Substitutions in a minibinder against a DUF6884 domain-containing protein

The target is a DUF6884 domain-containing protein from Halobacteria.

Target sequence: MTSFTLVSCSKSKQDGIHLARNLYQPSRNFRKRVEYAKEHSDDWGILSAEYGFLHPTEPIPDYERKISSRNDTWGAIVLQKLLPVLESRDVDGVTILAGAQYIDPIQTELEARGYEVHDPHAGLRPGERYSALCDALSPGEQKSLSEDF

Starting binder sequence: MKEKWLDEEFIDNILEKLVEFAQENMDPKDFSVLSEFVHAVKEIFEEFKDENDLDKVIKEVKKKFKEKMSEEYSEIYEKFMDITVEELKKRKKQ

Backbone model:
Amino acid sequence: MTSFTLVSCSKSKQDGIHLARNLYQPSRNFRKRVEYAKEHSDDWGILSAEYGFLHPTEPIPDYERKISSRNDTWGAIVLQKLLPVLESRDVDGVTILAGAQYIDPIQTELEARGYEVHDPHAGLRPGERYSALCDALSPGEQKSLSEDF
Amino acid sequence: MKEKWLDEEFIDNILEKLVEFAQENMDPKDFSVLSEFVHAVKEIFEEFKDENDLDKVIKEVKKKFKEKMSEEYSEIYEKFMDITVEELKKRKKQ
């Protein structure tokens, strides 16, 4: 049985060609979510507003091809790529470190397919989510909560 | 299982080196060659993840990459293959 954590992207991105995990490195919120995912799960992946689901080692071009602007299709695009990965890795539960706008479009279908969906920071505001990540990883490491909202 | 030589960290290091090379040397419009090669690395290395004979792995992996490019030669694809094979050779010496 393999645990899996999904982390949301950021607006801050590196220029050029990068593996997906490196694309969002300028965001300290993204870096903290990744650190949490690596500490608490066997595998992880990225929820990108622009690309849908990304494996952390997927190469991403300097220019992006946009996903449909209609929000009602984003969840389907994510699931089309995500579900085969979850099945191939024998995953039974998915932790999602993302806001409701990322969770809501995919949660019902994940649960219908038998995956437990867990948001460890449910009910917390964006700044509170960062502090909770920091506390879980290193009780003595805290930074300003105002970055990358 | 023998975790040391084809583990996830080793494969990820290869992928990082391929992207670094592509960033400096590849025309952005040829991005599909990089993407195809990265997927080929993942697929081919999965096939050999349990193989104990690293000399056999190096030989067969190089053969399989060449087979994937046999229809249309690409200079950049060959350079990606050389990077990948060189990393395998370095791993063997460790």

Every structure here is modeled, and every outcome is a prediction drawn from those models rather than a measurement.

The first design carries p.Glu16Pro in the binder's first helix, which is expected to reduce affinity sharply. The glutamate rests against target Leu19, forms a salt bridge with Arg21 and hydrogen-bonds to Asn22. With proline, no reliable binding pose emerges. Proline cannot make those polar contacts and tends to disrupt helices, and either effect could contribute.

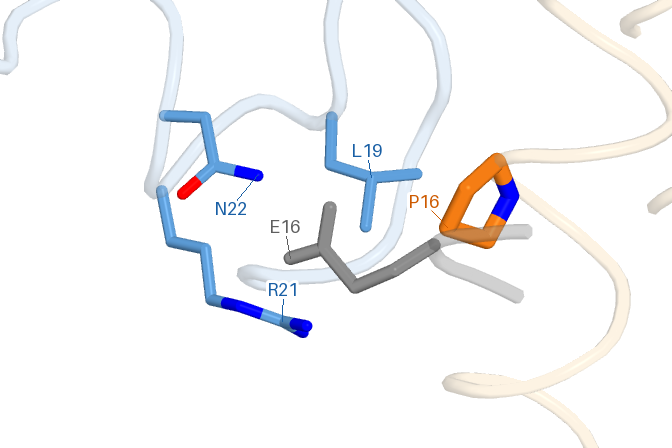
Close-up of p.Glu16Pro, with the old side chain gray, the new one orange, and target Leu19, Arg21 and Asn22 blue. In every panel, a dashed line is a polar contact in that particular model; the description keeps to bonds found in a majority of the models.

Pairing p.Leu34Ile with p.His39Trp in the second helix gives a design that greatly underperforms the start in silico. Binder Leu34 originally touches target Pro59, while binder His39 hydrogen-bonds to target Glu58. The variant cannot be placed with confidence. Isoleucine's branching near the backbone or tryptophan's bulk might be responsible.

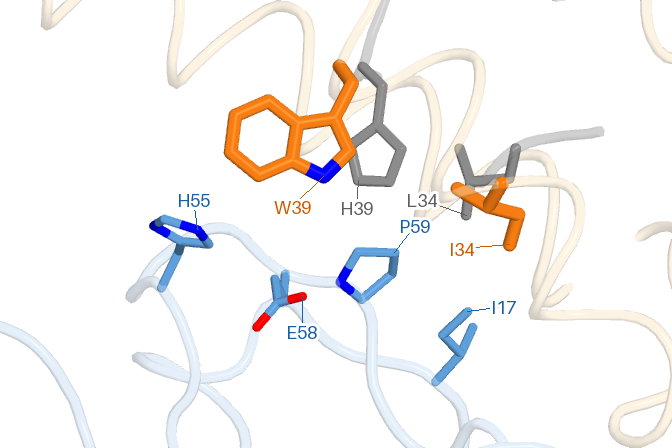
The substitutions p.Leu34Ile and p.His39Trp, with target Ile17, His55, Glu58 and Pro59.

A large reduction in affinity is expected from p.Ala22Glu. This first-helix alanine only grazes target Ile17, and the glutamate version has no dependable pose. A longer, charged side chain may be hard to accommodate beside that hydrophobic residue.

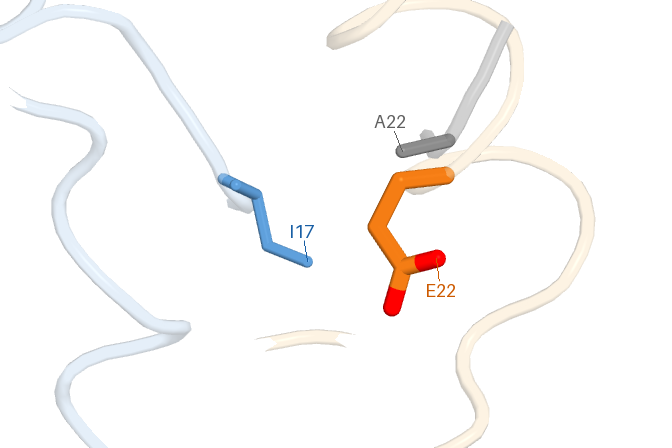
The site of p.Ala22Glu beside target Ile17.

With p.Val38Gln and p.Lys42Arg, the design underperforms in silico by a wide margin. In the starting binder's second helix, Val38 lies against target Pro59 and Lys42 hydrogen-bonds to target Thr57. One substitution makes a nonpolar contact polar and the other reshapes a hydrogen-bond donor, but the resulting complex is too uncertain to separate their effects.

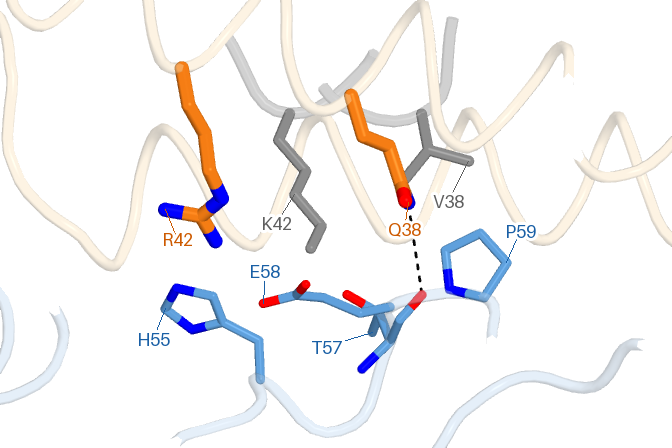
The substitutions p.Val38Gln and p.Lys42Arg, with target His55, Thr57, Glu58 and Pro59.

Together, p.Glu8Asp and p.Gln23Met are expected to reduce affinity greatly. In the first helix, binder Glu8 sits near the like-charged target Asp43, and binder Gln23 touches target Gly16 and hydrogen-bonds to the backbone of Ile17. Aspartate keeps the negative charge, and methionine gives up the amide that makes the bond. Without a trustworthy pose, the cause stays open.

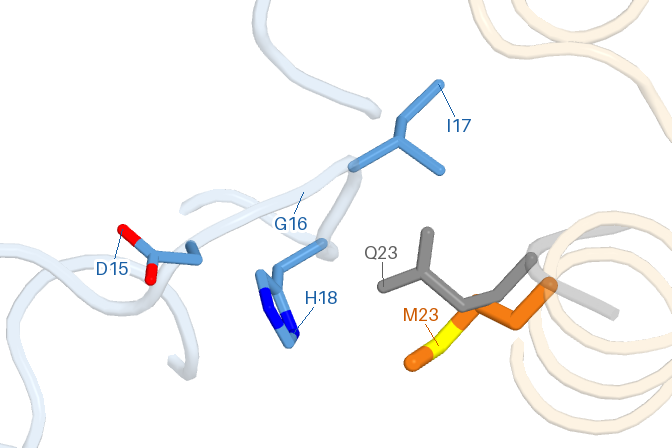
A view of p.Gln23Met with target Asp15, Gly16, Ile17 and His18.

The design combining p.Leu34Arg and p.Val38Gln underperforms severely in silico, and its placement is unresolved. Both original side chains lie against target Pro59, whose nonpolar ring plausibly prefers hydrophobic neighbors. Both designs containing p.Val38Gln fare poorly, although neither tests it alone.

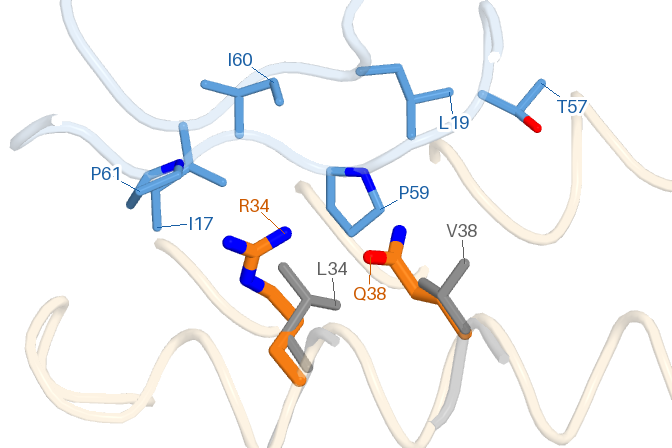
The p.Leu34Arg and p.Val38Gln variant laid onto the earlier pose, with target residues including Thr57, Pro59 and Ile60.

On its own, p.Val19Ala is expected to reduce affinity. From the first helix, valine reaches target Ile17, His18 and Leu19, whereas alanine reaches only Leu19. Binder Phe31 also loses touch with target Pro59 and Ile60. Binder Gln23 gains a hydrogen bond to the backbone of target Asp15, apparently too little to offset the thinner packing.

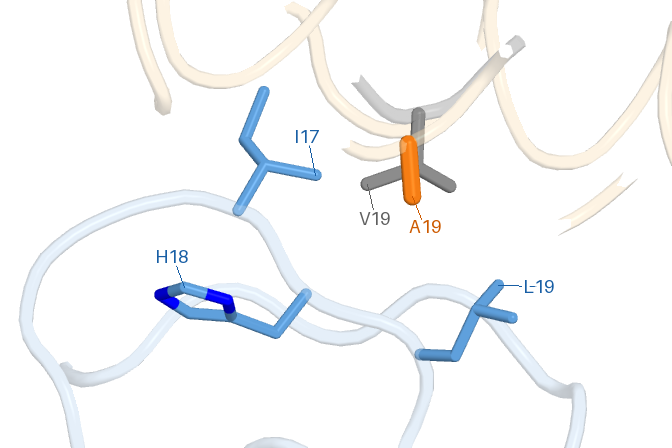
The site of p.Val19Ala, with target Ile17, His18 and Leu19.

At the same position, p.Val19Leu greatly underperforms the start in silico. Valine's fit against target Ile17, His18 and Leu19 gives way to a complex with no reliable arrangement. Since a smaller and a larger hydrophobic residue both lose ground, the site seems to select for valine's size and shape.

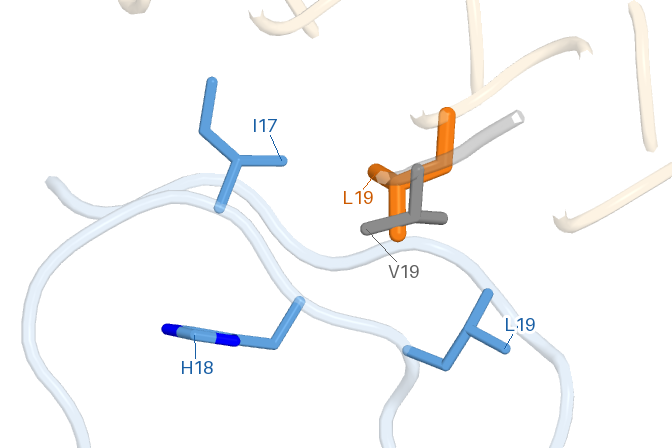
The site of p.Val19Leu, with target Ile17, His18 and Leu19.

Next, p.Lys42Leu is expected to reduce affinity steeply. Leucine's side chain cannot replace the hydrogen bond from lysine to target Thr57, and no convincing pose is found. This suggests that a polar contact matters at this point on the second helix.

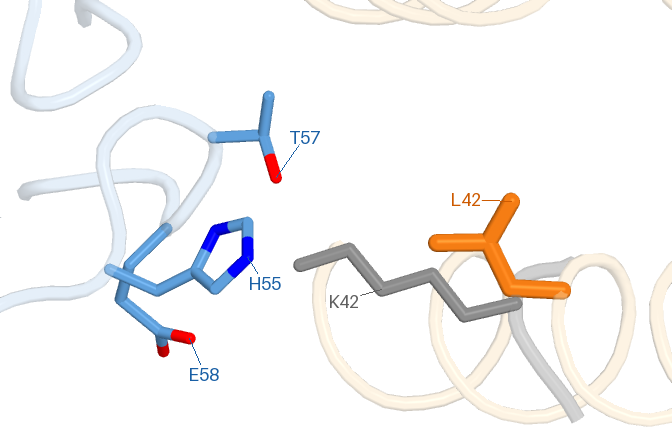
The p.Lys42Leu variant laid onto the earlier pose, with target His55, Thr57 and Glu58.

A design with p.Leu15Tyr and p.Gln23Trp underperforms heavily in silico. Binder Leu15 normally nestles against target Leu19 and Thr57, and binder Gln23 bonds to the backbone of target Ile17. Large aromatic rings may crowd this face of the first helix, though the model is too uncertain to implicate either one.

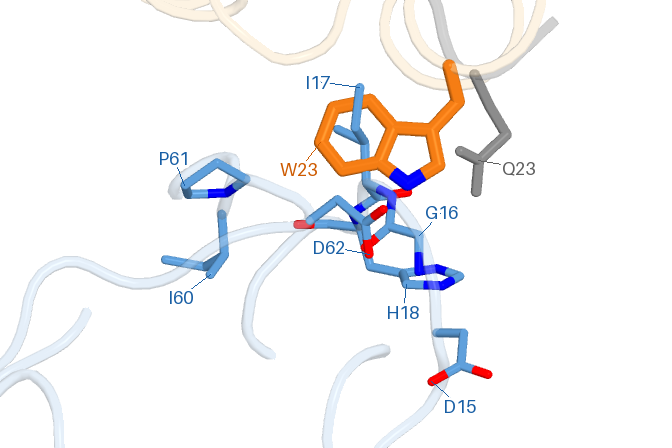
A view of p.Gln23Trp laid onto the earlier pose, with target residues including Gly16, Ile17 and His18.

Affinity is expected to be much reduced by p.Glu8Phe with p.Leu15Arg. The first removes the negative charge near target Asp43, and the second puts a charge where leucine meets target Leu19 and Thr57. Losing that packing could outweigh any relief from repulsion, but there is no dependable pose to check.

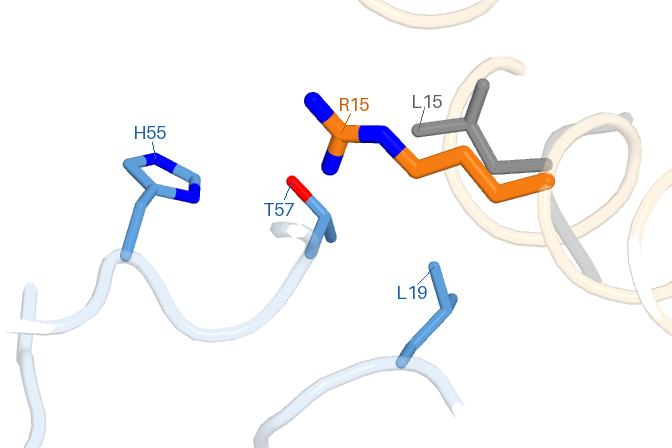
A view of p.Leu15Arg laid onto the earlier pose, with target Leu19, His55 and Thr57.

The p.Ala22Leu design underperforms drastically in silico and has no well-defined binding mode. Alanine's faint contact with target Ile17 does not explain so large a loss. Because charged glutamate and nonpolar leucine both fare poorly here, limited room is a likelier reason than charge alone.

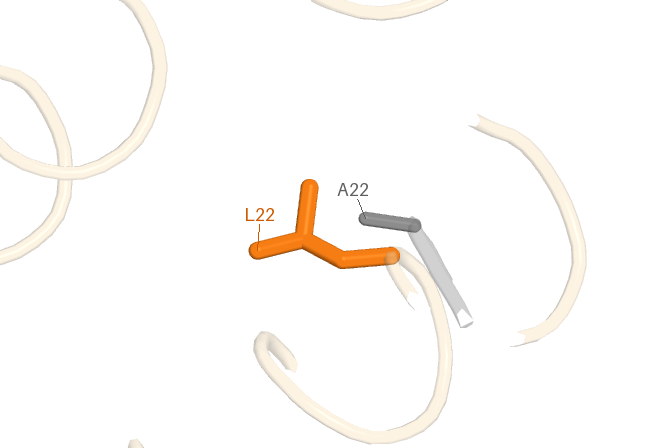
Close-up of p.Ala22Leu, with no target residue near enough to be drawn.

The substitution p.Gln23Arg is expected to enhance affinity. Arginine keeps glutamine's hydrogen bond to the backbone of target Ile17, and trades the contact with Gly16 for packing and a hydrogen bond with His18. Its long side chain, tipped with hydrogen-bond donors, probably lets it engage both residues at once. This becomes the best design so far, and binder Arg23 is carried forward.

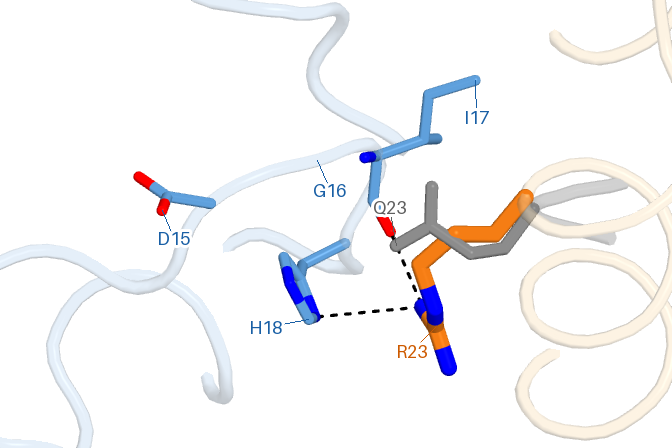
A view of p.Gln23Arg with target Asp15, Gly16, Ile17 and His18.

Adding p.Phe31Leu in the second helix gives a design that greatly underperforms the best design so far in silico. Like phenylalanine, leucine touches target Ile17, Pro59, Ile60 and Pro61. Elsewhere, binder Ser35 gains a hydrogen bond to target Glu58, but packing is lost between binder Glu16 and target Leu19 and between binder Arg23 and target His18. The contacts only partly explain the drop, and the broad aromatic ring may simply fill this patch better.

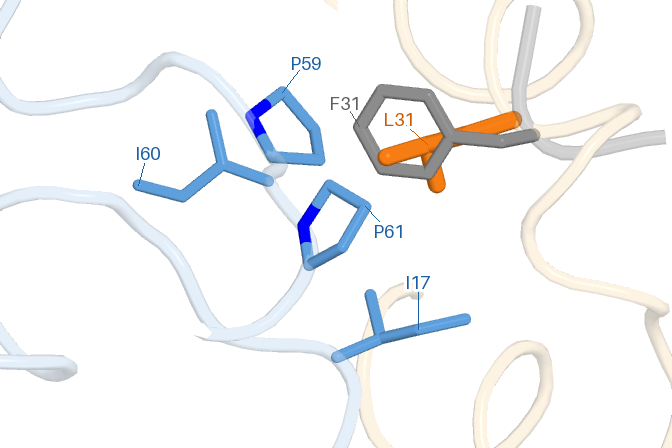
The site of p.Phe31Leu, with the old binder laid onto the new pose and target Ile17, Pro59, Ile60 and Pro61 drawn.

With the loop substitutions p.Lys4Arg and p.Pro28Lys, the binder outperforms the best design so far in silico. Position 4 has no lasting target contact before or after, and neither does the proline. The new Lys28, however, lies along target Ile17 and Pro61 and forms a salt bridge with Asp62, a setting suited to its nonpolar stem and charged tip. Binder Phe31 exchanges target Pro59 for Tyr51, binder Ser35 gains a hydrogen bond to target Glu58, and binder Asp12 loses its packing against target Arg21. The contacts point toward Lys28, but neither substitution is tested alone. Both are carried forward.

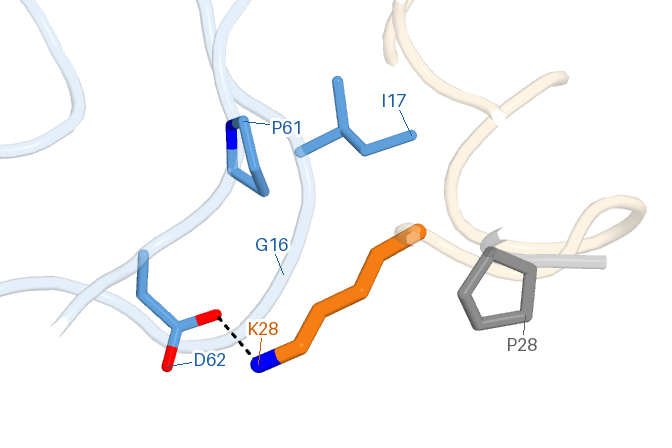
The site of p.Pro28Lys, with the old binder laid onto the new pose and target Gly16, Ile17, Pro61 and Asp62 drawn.

On this background, p.Glu8Gln with p.Ser35Lys is expected to reduce affinity sharply. Neither residue at binder position 8 steadily touches the target here. In the second helix, Ser35 hydrogen-bonds to target Glu58 and the backbone of Pro59. Lysine instead forms a salt bridge with Glu58 and leans on Pro59, while approaching the like-charged target Arg65. Binder Lys28 loses its packing against target Ile17 and Pro61, binder Phe31 shifts from target Tyr51 back to Pro59, and binder Lys42 gains a hydrogen bond to the backbone of target Thr57.

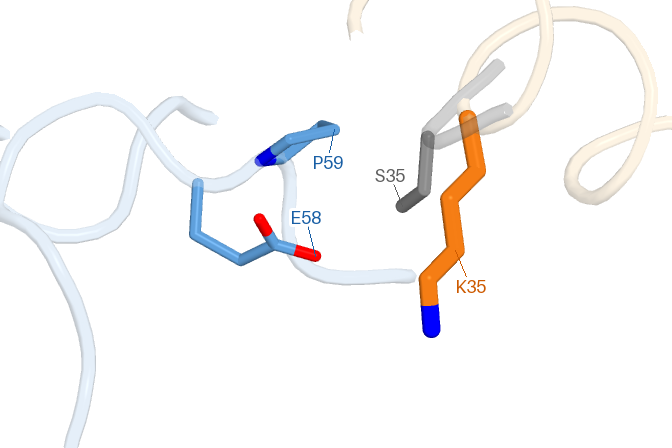
A view of p.Ser35Lys with target Glu58 and Pro59.

Alone, p.Ser35Lys also underperforms by a wide margin in silico, so it is sufficient for a large loss. Lysine again pairs with target Glu58 and touches Pro59, and binder Lys42 again bonds to the backbone of target Thr57. Meanwhile, binder Leu15 loses target Thr57 and binder Phe31 loses target Tyr51. A salt bridge apparently cannot make up for serine's compact hydrogen bonding and the surrounding fit.

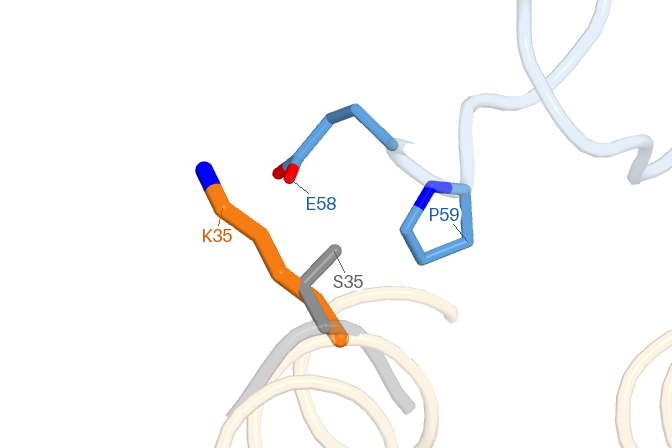
The single substitution p.Ser35Lys beside target Glu58 and Pro59.

In the loop between the first and second helices, p.Met26Ile is expected to reduce affinity. Methionine only brushes target Ile17, while isoleucine settles against it, so the contacts do not explain the loss.

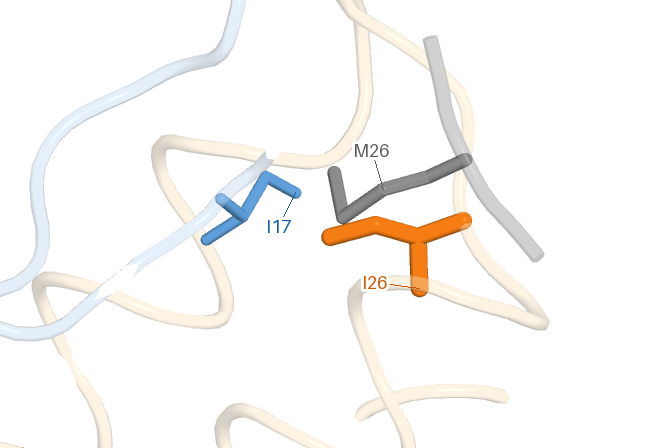
The site of p.Met26Ile beside target Ile17.

The best design overall carries p.Lys4Arg, p.Gln23Arg and p.Pro28Lys. It greatly outperforms the start in silico, and its interface is modeled with confidence.

Final binder sequence: MKERWLDEEFIDNILEKLVEFARENMDKKDFSVLSEFVHAVKEIFEEFKDENDLDKVIKEVKKKFKEKMSEEYSEIYEKFMDITVEELKKRKKQ

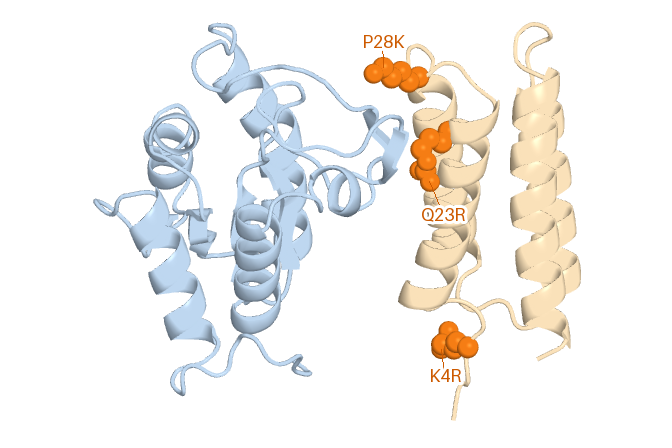
The whole final complex, with the target pale blue, the binder pale orange and the side chains that differ from the start as orange spheres.

The predictions favor a closely fitted hydrophobic center. Binder Leu15 and Val19 cover target Leu19 and its surroundings, the aromatic binder Phe31 meets target Ile17, Tyr51, Ile60 and Pro61, and binder Leu34 and Val38 rest against target Pro59. The evidence is most direct at binder positions 19 and 31, since 15, 34 and 38 change only in paired substitutions.

Around that center, the models favor matched polar groups. These are acidic binder Asp12 and Glu16 facing target Arg21, arginine at 23 for target Ile17 and His18, and probably lysine at 28 for target Asp62. Along the binder's second helix, Ser35 and His39 hydrogen-bond to target Glu58, and Lys42 to target Thr57.

On the binder, the predictions argue against proline at 16, resizing Val19, enlarging Ala22, isoleucine at 26, leucine at 31 or 42, and lysine at 35. They favor leaving the packed center intact and reaching from its edge with long, positively charged side chains where the target offers a partner.